Designing a nanobody against a Rhodobacter recombinase domain-containing protein

A binder at this site has to satisfy a chemically mixed surface, where acidic side chains and exposed backbone groups lie beside nonpolar ones. Polar groups that give up water need new hydrogen-bonding partners, while nonpolar groups need neighbours of matching shape. The target is a recombinase domain-containing protein from Rhodobacter, possibly a single domain of it, and the binder is a nanobody of 112 residues. All structures and binding effects described here are computed, and none has been measured.

Target sequence: MDSPLRIIGFYWTLPVPWRGFTRLPGGIDEAAAASRSIRYQRERVWRWAKDEGGQVVAEEAFLETRADRGTSAILPEVERLLAKAEAMGATLAVVNFAESFHWRPHASLWGRLQAAPRVMALDPVPVLIDGQIFDPVTHFRAWGEMAAAHTALKPKAKAEMAARIRRMKDTGASYAEIAKALNAEGVTTPGGKPWRADNLRKLLAAL

Starting nanobody: EVQLVESGGGLVQAGGSLRLSCVASGISLSSHAMAWYRQPPGNERDWVATILRRTTKYADSVKGRFTVSRDNAKNTLYLQMNSLEPEDTATYYCWDLQRHIWGQGTLVTVSS

Predicted structure:
């Protein structure tokens, strides 16, 4: 008669492009192995579920489209999961990081979930994982510092490239000749594209 | 047969308090996710609160004023409503989130 409370765990994380983390594996076990953040959220939800006398009956993970914030790209998956939870008579469990990290809240996610009756927001408390304490505050603060350091280096790298291009221009080379030379060396724009006369000109003008 | 029966509604002055009950039969409330909803006159049903075995959640409009609880021995869900405002006037329903079962509702009228 009394079925255990059914729980769907929903996990999400940001990509880390400068370390090549831009895709999640399709299976939840593999996703948790690939992401400490997802592994933490999974462990947090499973322990909460046990305390509630519930059973985790489904799990989903989402990789955001930006490295610096949550976006509305998560919303189609959220709507699918809410419909699944409704059909199953289940509760959707989601860790809410914003309060504990002074992090920019995931406004799109929590704007949708705050008033959803079947959604439980879990505080991101430290959790034992494989005999070691994982502290989400320490983990995400260190990640944020690394992301900020990466962002701060972009203007310097741009300025160094501009100086190189200006030196080549000063020898009398045209922008077309400079683009051809850089491309022959395998040197690309910061976005990974071949150089052209117009984007070289634009780079120097942006100084 | 599963039934949910709400009671405790009535007329109350603004600032007052009221406790609603929802008695369940045919199920044990102790293991179910339960909710309170309300339907203001001429409007759709709005979510008020959810209670699991231990965890509770409230709509922002009632947080701090309303408390959901249960008495497993009586198989009864409660909604304690304090500091009532005219905007709280509605028919209040309990709902079993797992079985999608509604009670018949109990009317609360808050006069100014």

Numbering runs sequentially along each chain and does not follow an antibody scheme. In the starting model, the binder's CDR2 loop meets the target's helical W48 and E52, its strand residue M120 and the backbone around P117. Binder framework residues Y37 and W47 rest against P117, while CDR3 reaches target L5, E86 and R118. Each candidate is made from the running best and compared with it.

Candidate 1. Changing S to N at position 31, in CDR1, is predicted to be neutral. Binder S31 only grazes D2, S3 and L5 near the target's N terminus, and N31 stays just as loosely beside S3 and L5. Elsewhere, binder H100 loses its hydrogen bond to target R118. Exchanging one small polar residue for another at the rim appears to matter little, and the starting design remains the running best.

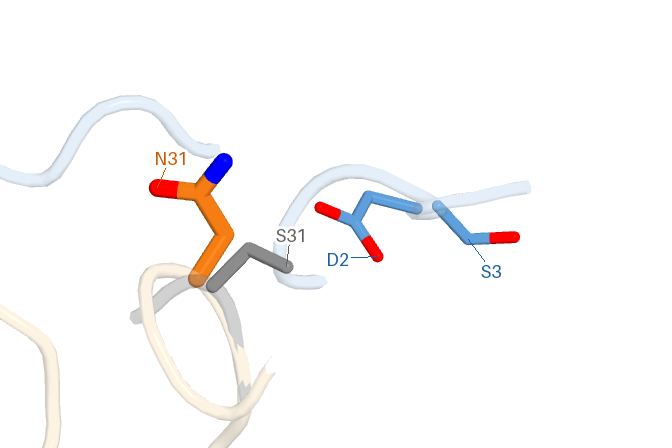
S to N at binder position 31 near target D2 and S3, with the old side chain in gray, the new one in orange and target residues in blue. Here and below, any dashes link polar atoms that lie close in one sampled model; the description keeps to bonds found in a majority of the models.

Candidate 2. With R to K at position 54, in CDR2, the nanobody is predicted to bind more tightly. Both residues hydrogen-bond to target E52 through their backbone, and nearby binder L52 now also rests against E52. Lysine keeps a positive charge beside the acidic end of the target helix, and its smaller tip may let the loop settle closer, although the contact at position 54 itself does not explain the gain. This candidate becomes the running best.

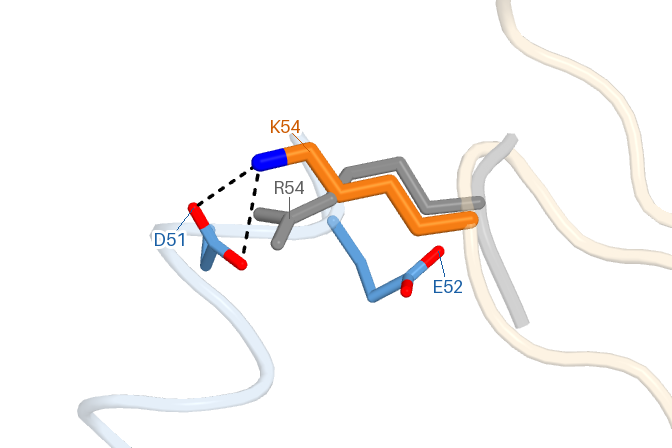
R to K at binder position 54, beside target D51 and E52.

Candidate 3. The mutation S to L at position 31 is expected to hurt. Serine lies lightly along the target from D2 to L5, whereas leucine only brushes D2. The larger nonpolar side chain finds no hydrophobic partner and plausibly suits this exposed, polar edge less well than serine or asparagine. The running best keeps S31.

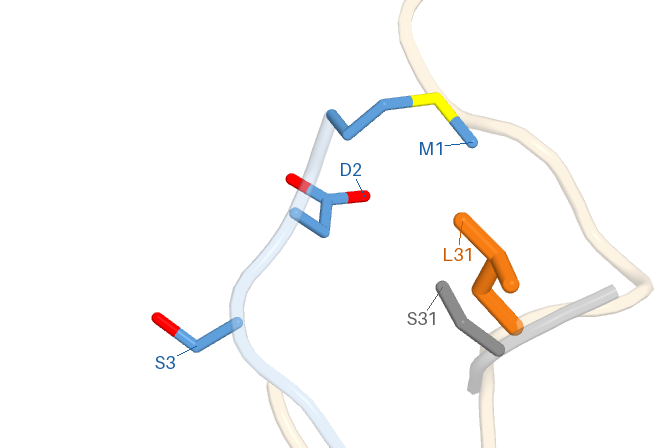
S to L at binder position 31, near target M1, D2 and S3.

Candidate 4. Combining I to K at position 27, in CDR1, with T to L at position 50, in CDR2, brings a large predicted loss. In the running best, binder I27 leans on target D2, while T50 hydrogen-bonds to the backbone of target P117 and touches M120. The candidate cannot be placed reliably on the target, so its new contacts are unknown. Leucine lacks threonine's hydroxyl and needs more room, which offers one explanation, but the lysine may also contribute. Neither mutation is kept.

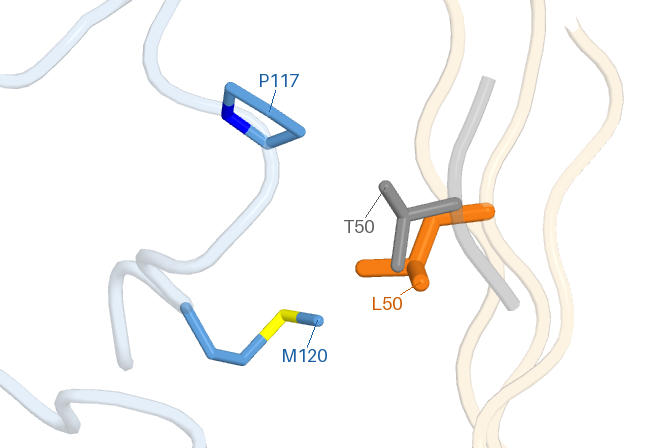
T to L at binder position 50, with target P117 and M120.

Candidate 5. The modelled interaction gets much weaker with R to G at position 53 and K to Q at position 54, both in CDR2. Binder R53 hydrogen-bonds to the backbone of target D51 and E52 and lies against E52, and the backbones of both R53 and K54 also bond to E52. No dependable binding geometry emerges for the candidate. It removes both positive charges next to an acidic patch, and glycine may loosen the loop, but these effects cannot be separated. The running best stands.

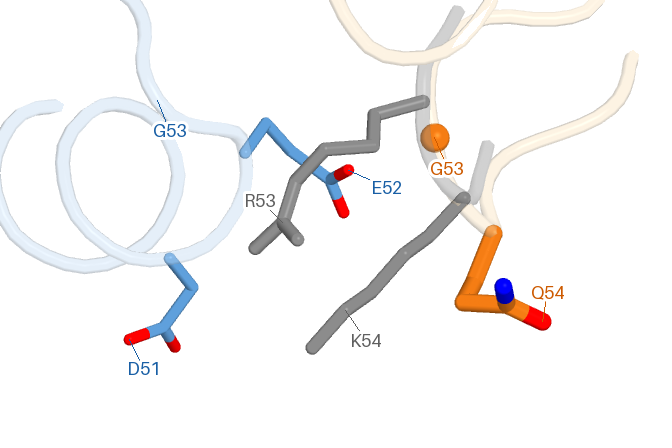
R to G at binder position 53 and K to Q at position 54, near target D51, E52 and G53.

Candidate 6. Two CDR1 mutations, S to G at position 31 and A to R at position 33, are together predicted to be strongly deleterious. Both original residues make only glancing contact, S31 with the target's N-terminal segment and A33 with target L5 and T91. The candidate's placement is uncertain. Arginine may be too large for the space that alanine occupies, and it would approach the target's positive R6 and R118, though a cost from glycine cannot be excluded. Both are discarded.

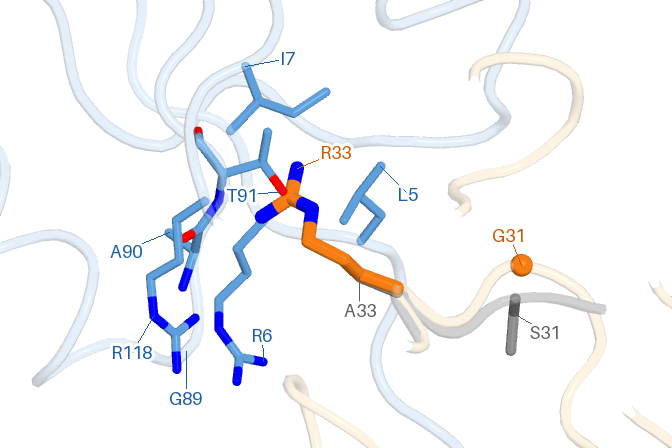
A to R at binder position 33 and S to G at position 31, laid onto the earlier pose near target L5, R6, T91 and R118.

Candidate 7. With K to L at position 54 and T to G at position 55, the nanobody is predicted to bind far more weakly. Binder T55 is a well-connected CDR2 residue: its side chain hydrogen-bonds to target W48 and E52, its backbone also bonds to E52, and it sits against M120. Glycine has no side chain for these tasks, and leucine removes the charge of K54. Either change could explain why no trustworthy complex is obtained. The running best is unchanged.

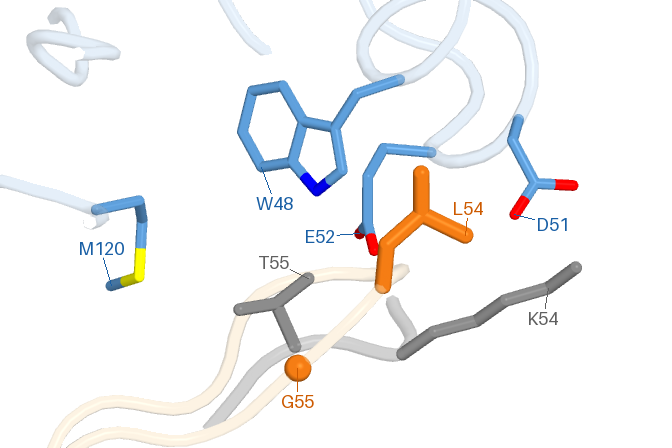
T to G at binder position 55 and K to L at position 54, laid onto the earlier pose with target W48, D51, E52 and M120.

Candidate 8. Pairing K to R at position 57, in CDR2, with L to I at position 97, in CDR3, is expected to hurt severely. Binder K57 hydrogen-bonds to the backbone of target L113, Q114, A116 and V119 and lies along M120. Binder L97 rests against target R118 and bonds to it through its own backbone. Both mutations look conservative, yet the candidate's binding mode is unresolved. Lysine's compact ammonium group can fit among converging carbonyls where a broad, flat guanidinium may not, and isoleucine's branch near the backbone could disturb the R118 contact. Neither is carried forward.

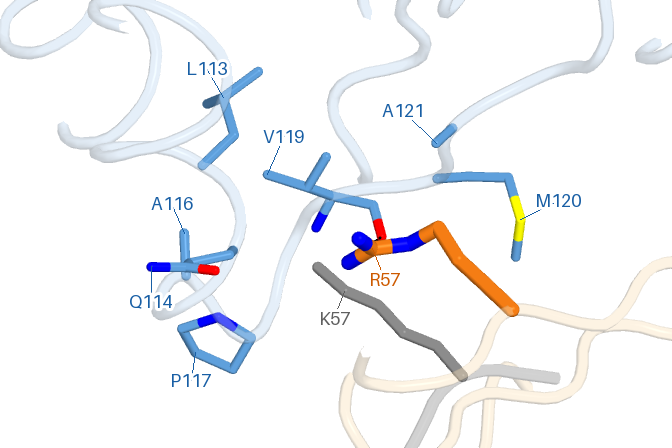
K to R at binder position 57, among target L113, Q114, A116, V119 and M120.

Candidate 9. Making R to P at position 53, in CDR2, and H to K at position 100, in CDR3, yields a predicted gain. Proline gives up arginine's hydrogen bonds to target D51 and E52 and only skims L5 and E52. Binder K100 keeps the hydrogen bond that histidine makes to the backbone of target E86, without lying as closely against that residue. These contacts alone do not explain the improvement. Proline may hold CDR2 in a useful shape, and lysine's charge may suit the acidic E86, but neither can be credited individually. Both mutations join K54 in the new running best.

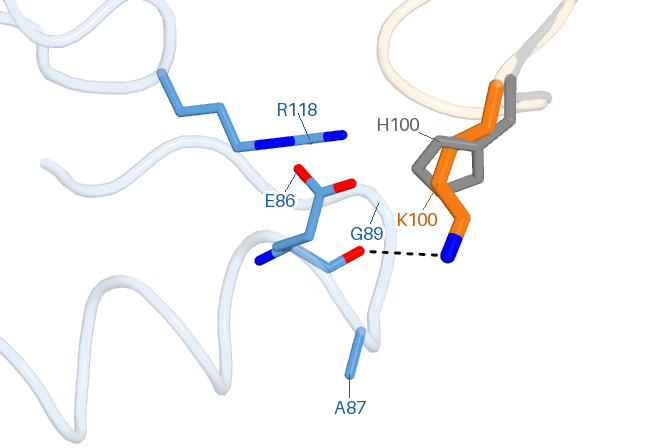
H to K at binder position 100, near target E86, A87, G89 and R118.

Candidate 10. Replacing L with I at position 29, in CDR1, leaves predicted binding about the same. Neither residue has a persistent contact with the target. An exchange between similar nonpolar side chains away from the interface would be expected to change little, and the running best retains L29.

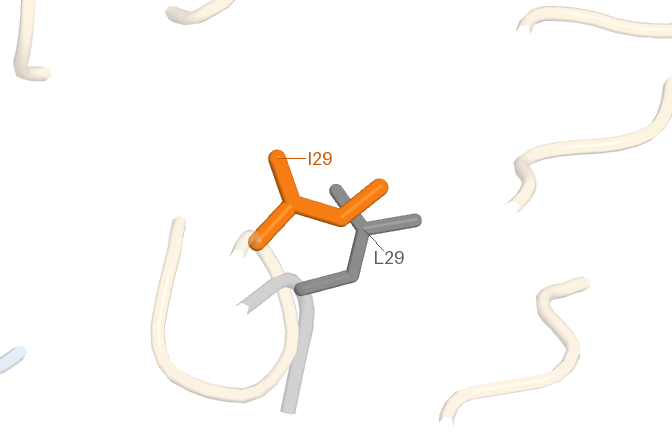
L to I at binder position 29, with no target residue close enough to be drawn.

Candidate 11. A large predicted loss follows K to L at position 54 together with T to A at position 55. In the running best, binder K54 now hydrogen-bonds to the backbone of target D51 and lies against E52, as well as bonding to E52 through its own backbone. T55 still links target W48, E52 and M120. Neither L54 nor A55 holds a stable contact, and the nanobody shifts position. Binder H32 and R99 lose their hydrogen bond and salt bridge to target D2, and T50 leaves M120. This suggests that the polar pair helps position the whole binder, so K54 and T55 stay.

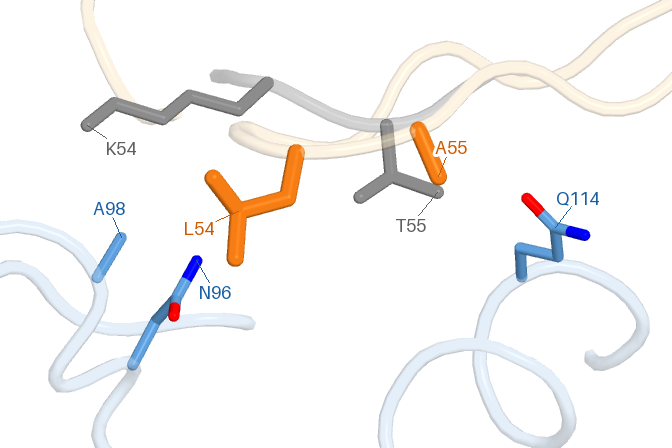
K to L at binder position 54 and T to A at position 55, with the old binder laid onto the new pose near target N96, A98 and Q114.

Candidate 12. The mutation L to Q at position 52, in CDR2, is predicted to be highly deleterious. Binder L52 nestles among target L5, W48, E52 and M120, a largely nonpolar group. With glutamine, the model offers no reliable arrangement of the complex. The likely cause is that a polar amide pays to shed water here while losing leucine's hydrophobic fit. Because the mutation is made alone, the effect can be assigned to this position, and L52 is retained.

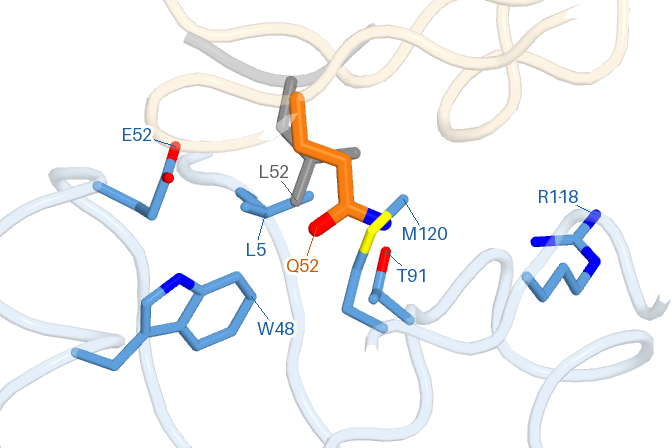
L to Q at binder position 52, laid onto the earlier pose among target L5, W48, E52 and M120.

Candidate 13. When P to V at position 53 accompanies K to A at position 54, the modelled interaction gets far weaker. Binder P53 has only slight contact with target L5 and E52, whereas K54 engages both D51 and E52. Where the candidate would sit is unclear. Alanine cannot supply lysine's charge or side-chain hydrogen bond, and valine lacks the ring that restrains the backbone, so either could be responsible. The running best is kept.

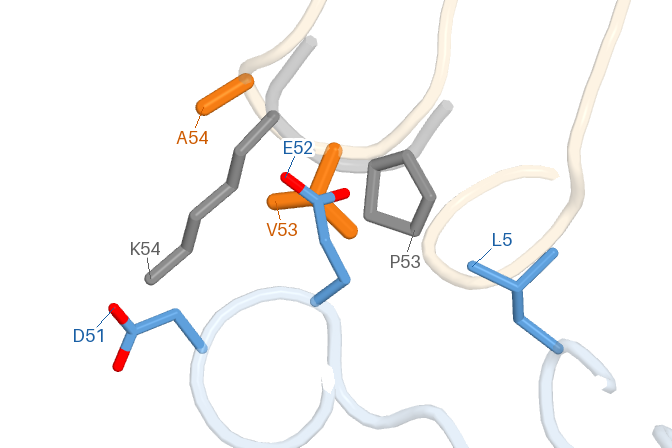
K to A at binder position 54 and P to V at position 53, near target L5, D51 and E52.

Candidate 14. The combination of S to G at position 28, in CDR1, and T to V at position 55 is expected to hurt greatly. Binder S28 bonds to target D2 through its backbone, which glycine could in principle still do. Valine matches threonine's shape but has a methyl in place of the hydroxyl that bonds to target W48 and E52. No credible placement is found. Loss of that hydroxyl would also fit the glycine and alanine results at position 55, although each comes with a second mutation. Neither change is adopted.

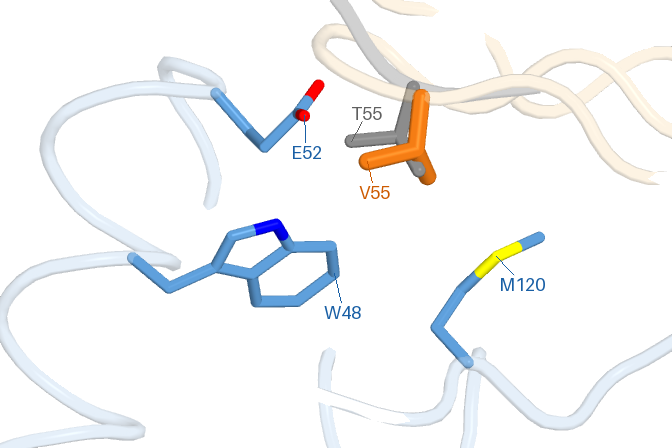
T to V at binder position 55, laid onto the earlier pose with target W48, E52 and M120.

Candidate 15. With S to Y at position 28 and L to Y at position 97, the nanobody is predicted to bind much more weakly. Binder Y28 preserves the backbone bond to target D2. Y97 lies against target P117 and R118 but lacks leucine's backbone bond to R118. Elsewhere, binder K100 gains a bond to the backbone of target A87, while K57 loses its bond to the backbone of L113 and framework D60 loses its bond to Q114. The bulkier ring at position 97 may pry this part of the interface loose, though Y28 could share the cost. The running best does not change.

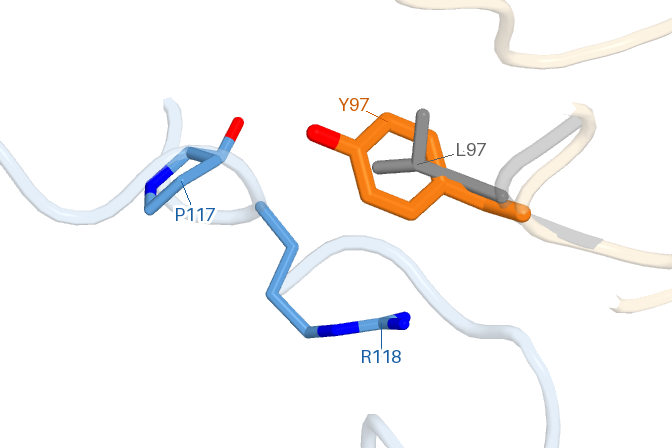
L to Y at binder position 97, beside target P117 and R118.

Candidate 16. Introducing K to I at position 54 and R to Y at position 99, in CDR3, produces a large predicted loss. Binder K54 contacts target D51 and E52, and R99 forms a salt bridge with target D2. The candidate has no well-defined position on the target. Each mutation removes a positive charge facing an acidic region, which plausibly explains the result without showing which matters more. Both are dropped.

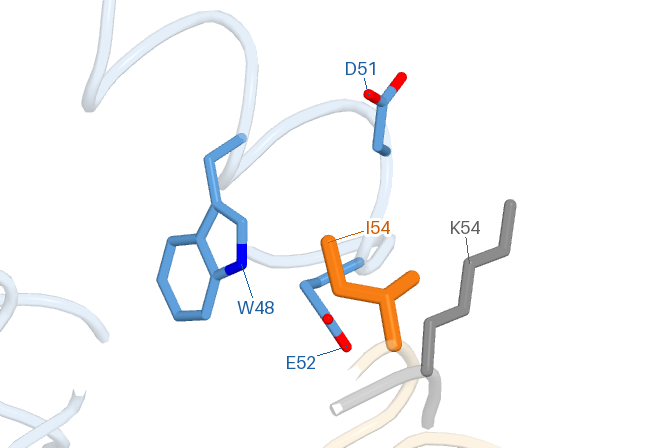
K to I at binder position 54, laid onto the earlier pose near target W48, D51 and E52.

The best design overall is candidate 9, which carries R to P at position 53, R to K at position 54 and H to K at position 100. It is predicted to bind more tightly than the starting nanobody, and its interface is modelled with confidence.

Final nanobody: EVQLVESGGGLVQAGGSLRLSCVASGISLSSHAMAWYRQPPGNERDWVATILPKTTKYADSVKGRFTVSRDNAKNTLYLQMNSLEPEDTATYYCWDLQRKIWGQGTLVTVSS

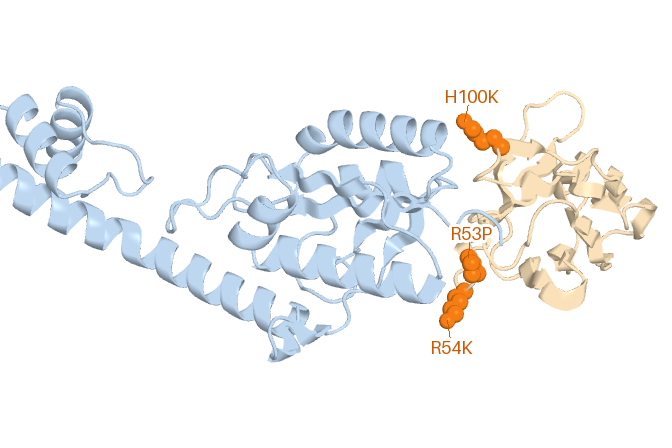
The whole final complex, with the target in pale blue, the binder in pale orange and the side chains that differ from the start as orange spheres.

The predictions favor a binder that centres CDR2 on the target's W48, E52 and M120. The clearest single-mutation evidence supports nonpolar leucine at binder position 52 and lysine over arginine at position 54. Contacts and paired mutations also point to threonine at positions 50 and 55, where a small side chain supplies both a hydroxyl and close contact, and to lysine at position 57 for the target backbone from L113 to V119. Proline at position 53 and lysine at position 100 are favored as a pair.

Around this core, the models favor keeping binder L97 against target R118, a positive R99 opposite target D2, and the aromatic framework residues Y37 and W47 against target P117, although those last two are never varied. Position 31 accepts serine or asparagine, and position 29 leucine or isoleucine. The predictions argue against a polar amide at position 52 and a larger nonpolar residue at position 31. Less directly, they warn against removing the charge at position 54 or the hydroxyl at position 55, and against adding bulk at positions 33, 50, 57 and 97.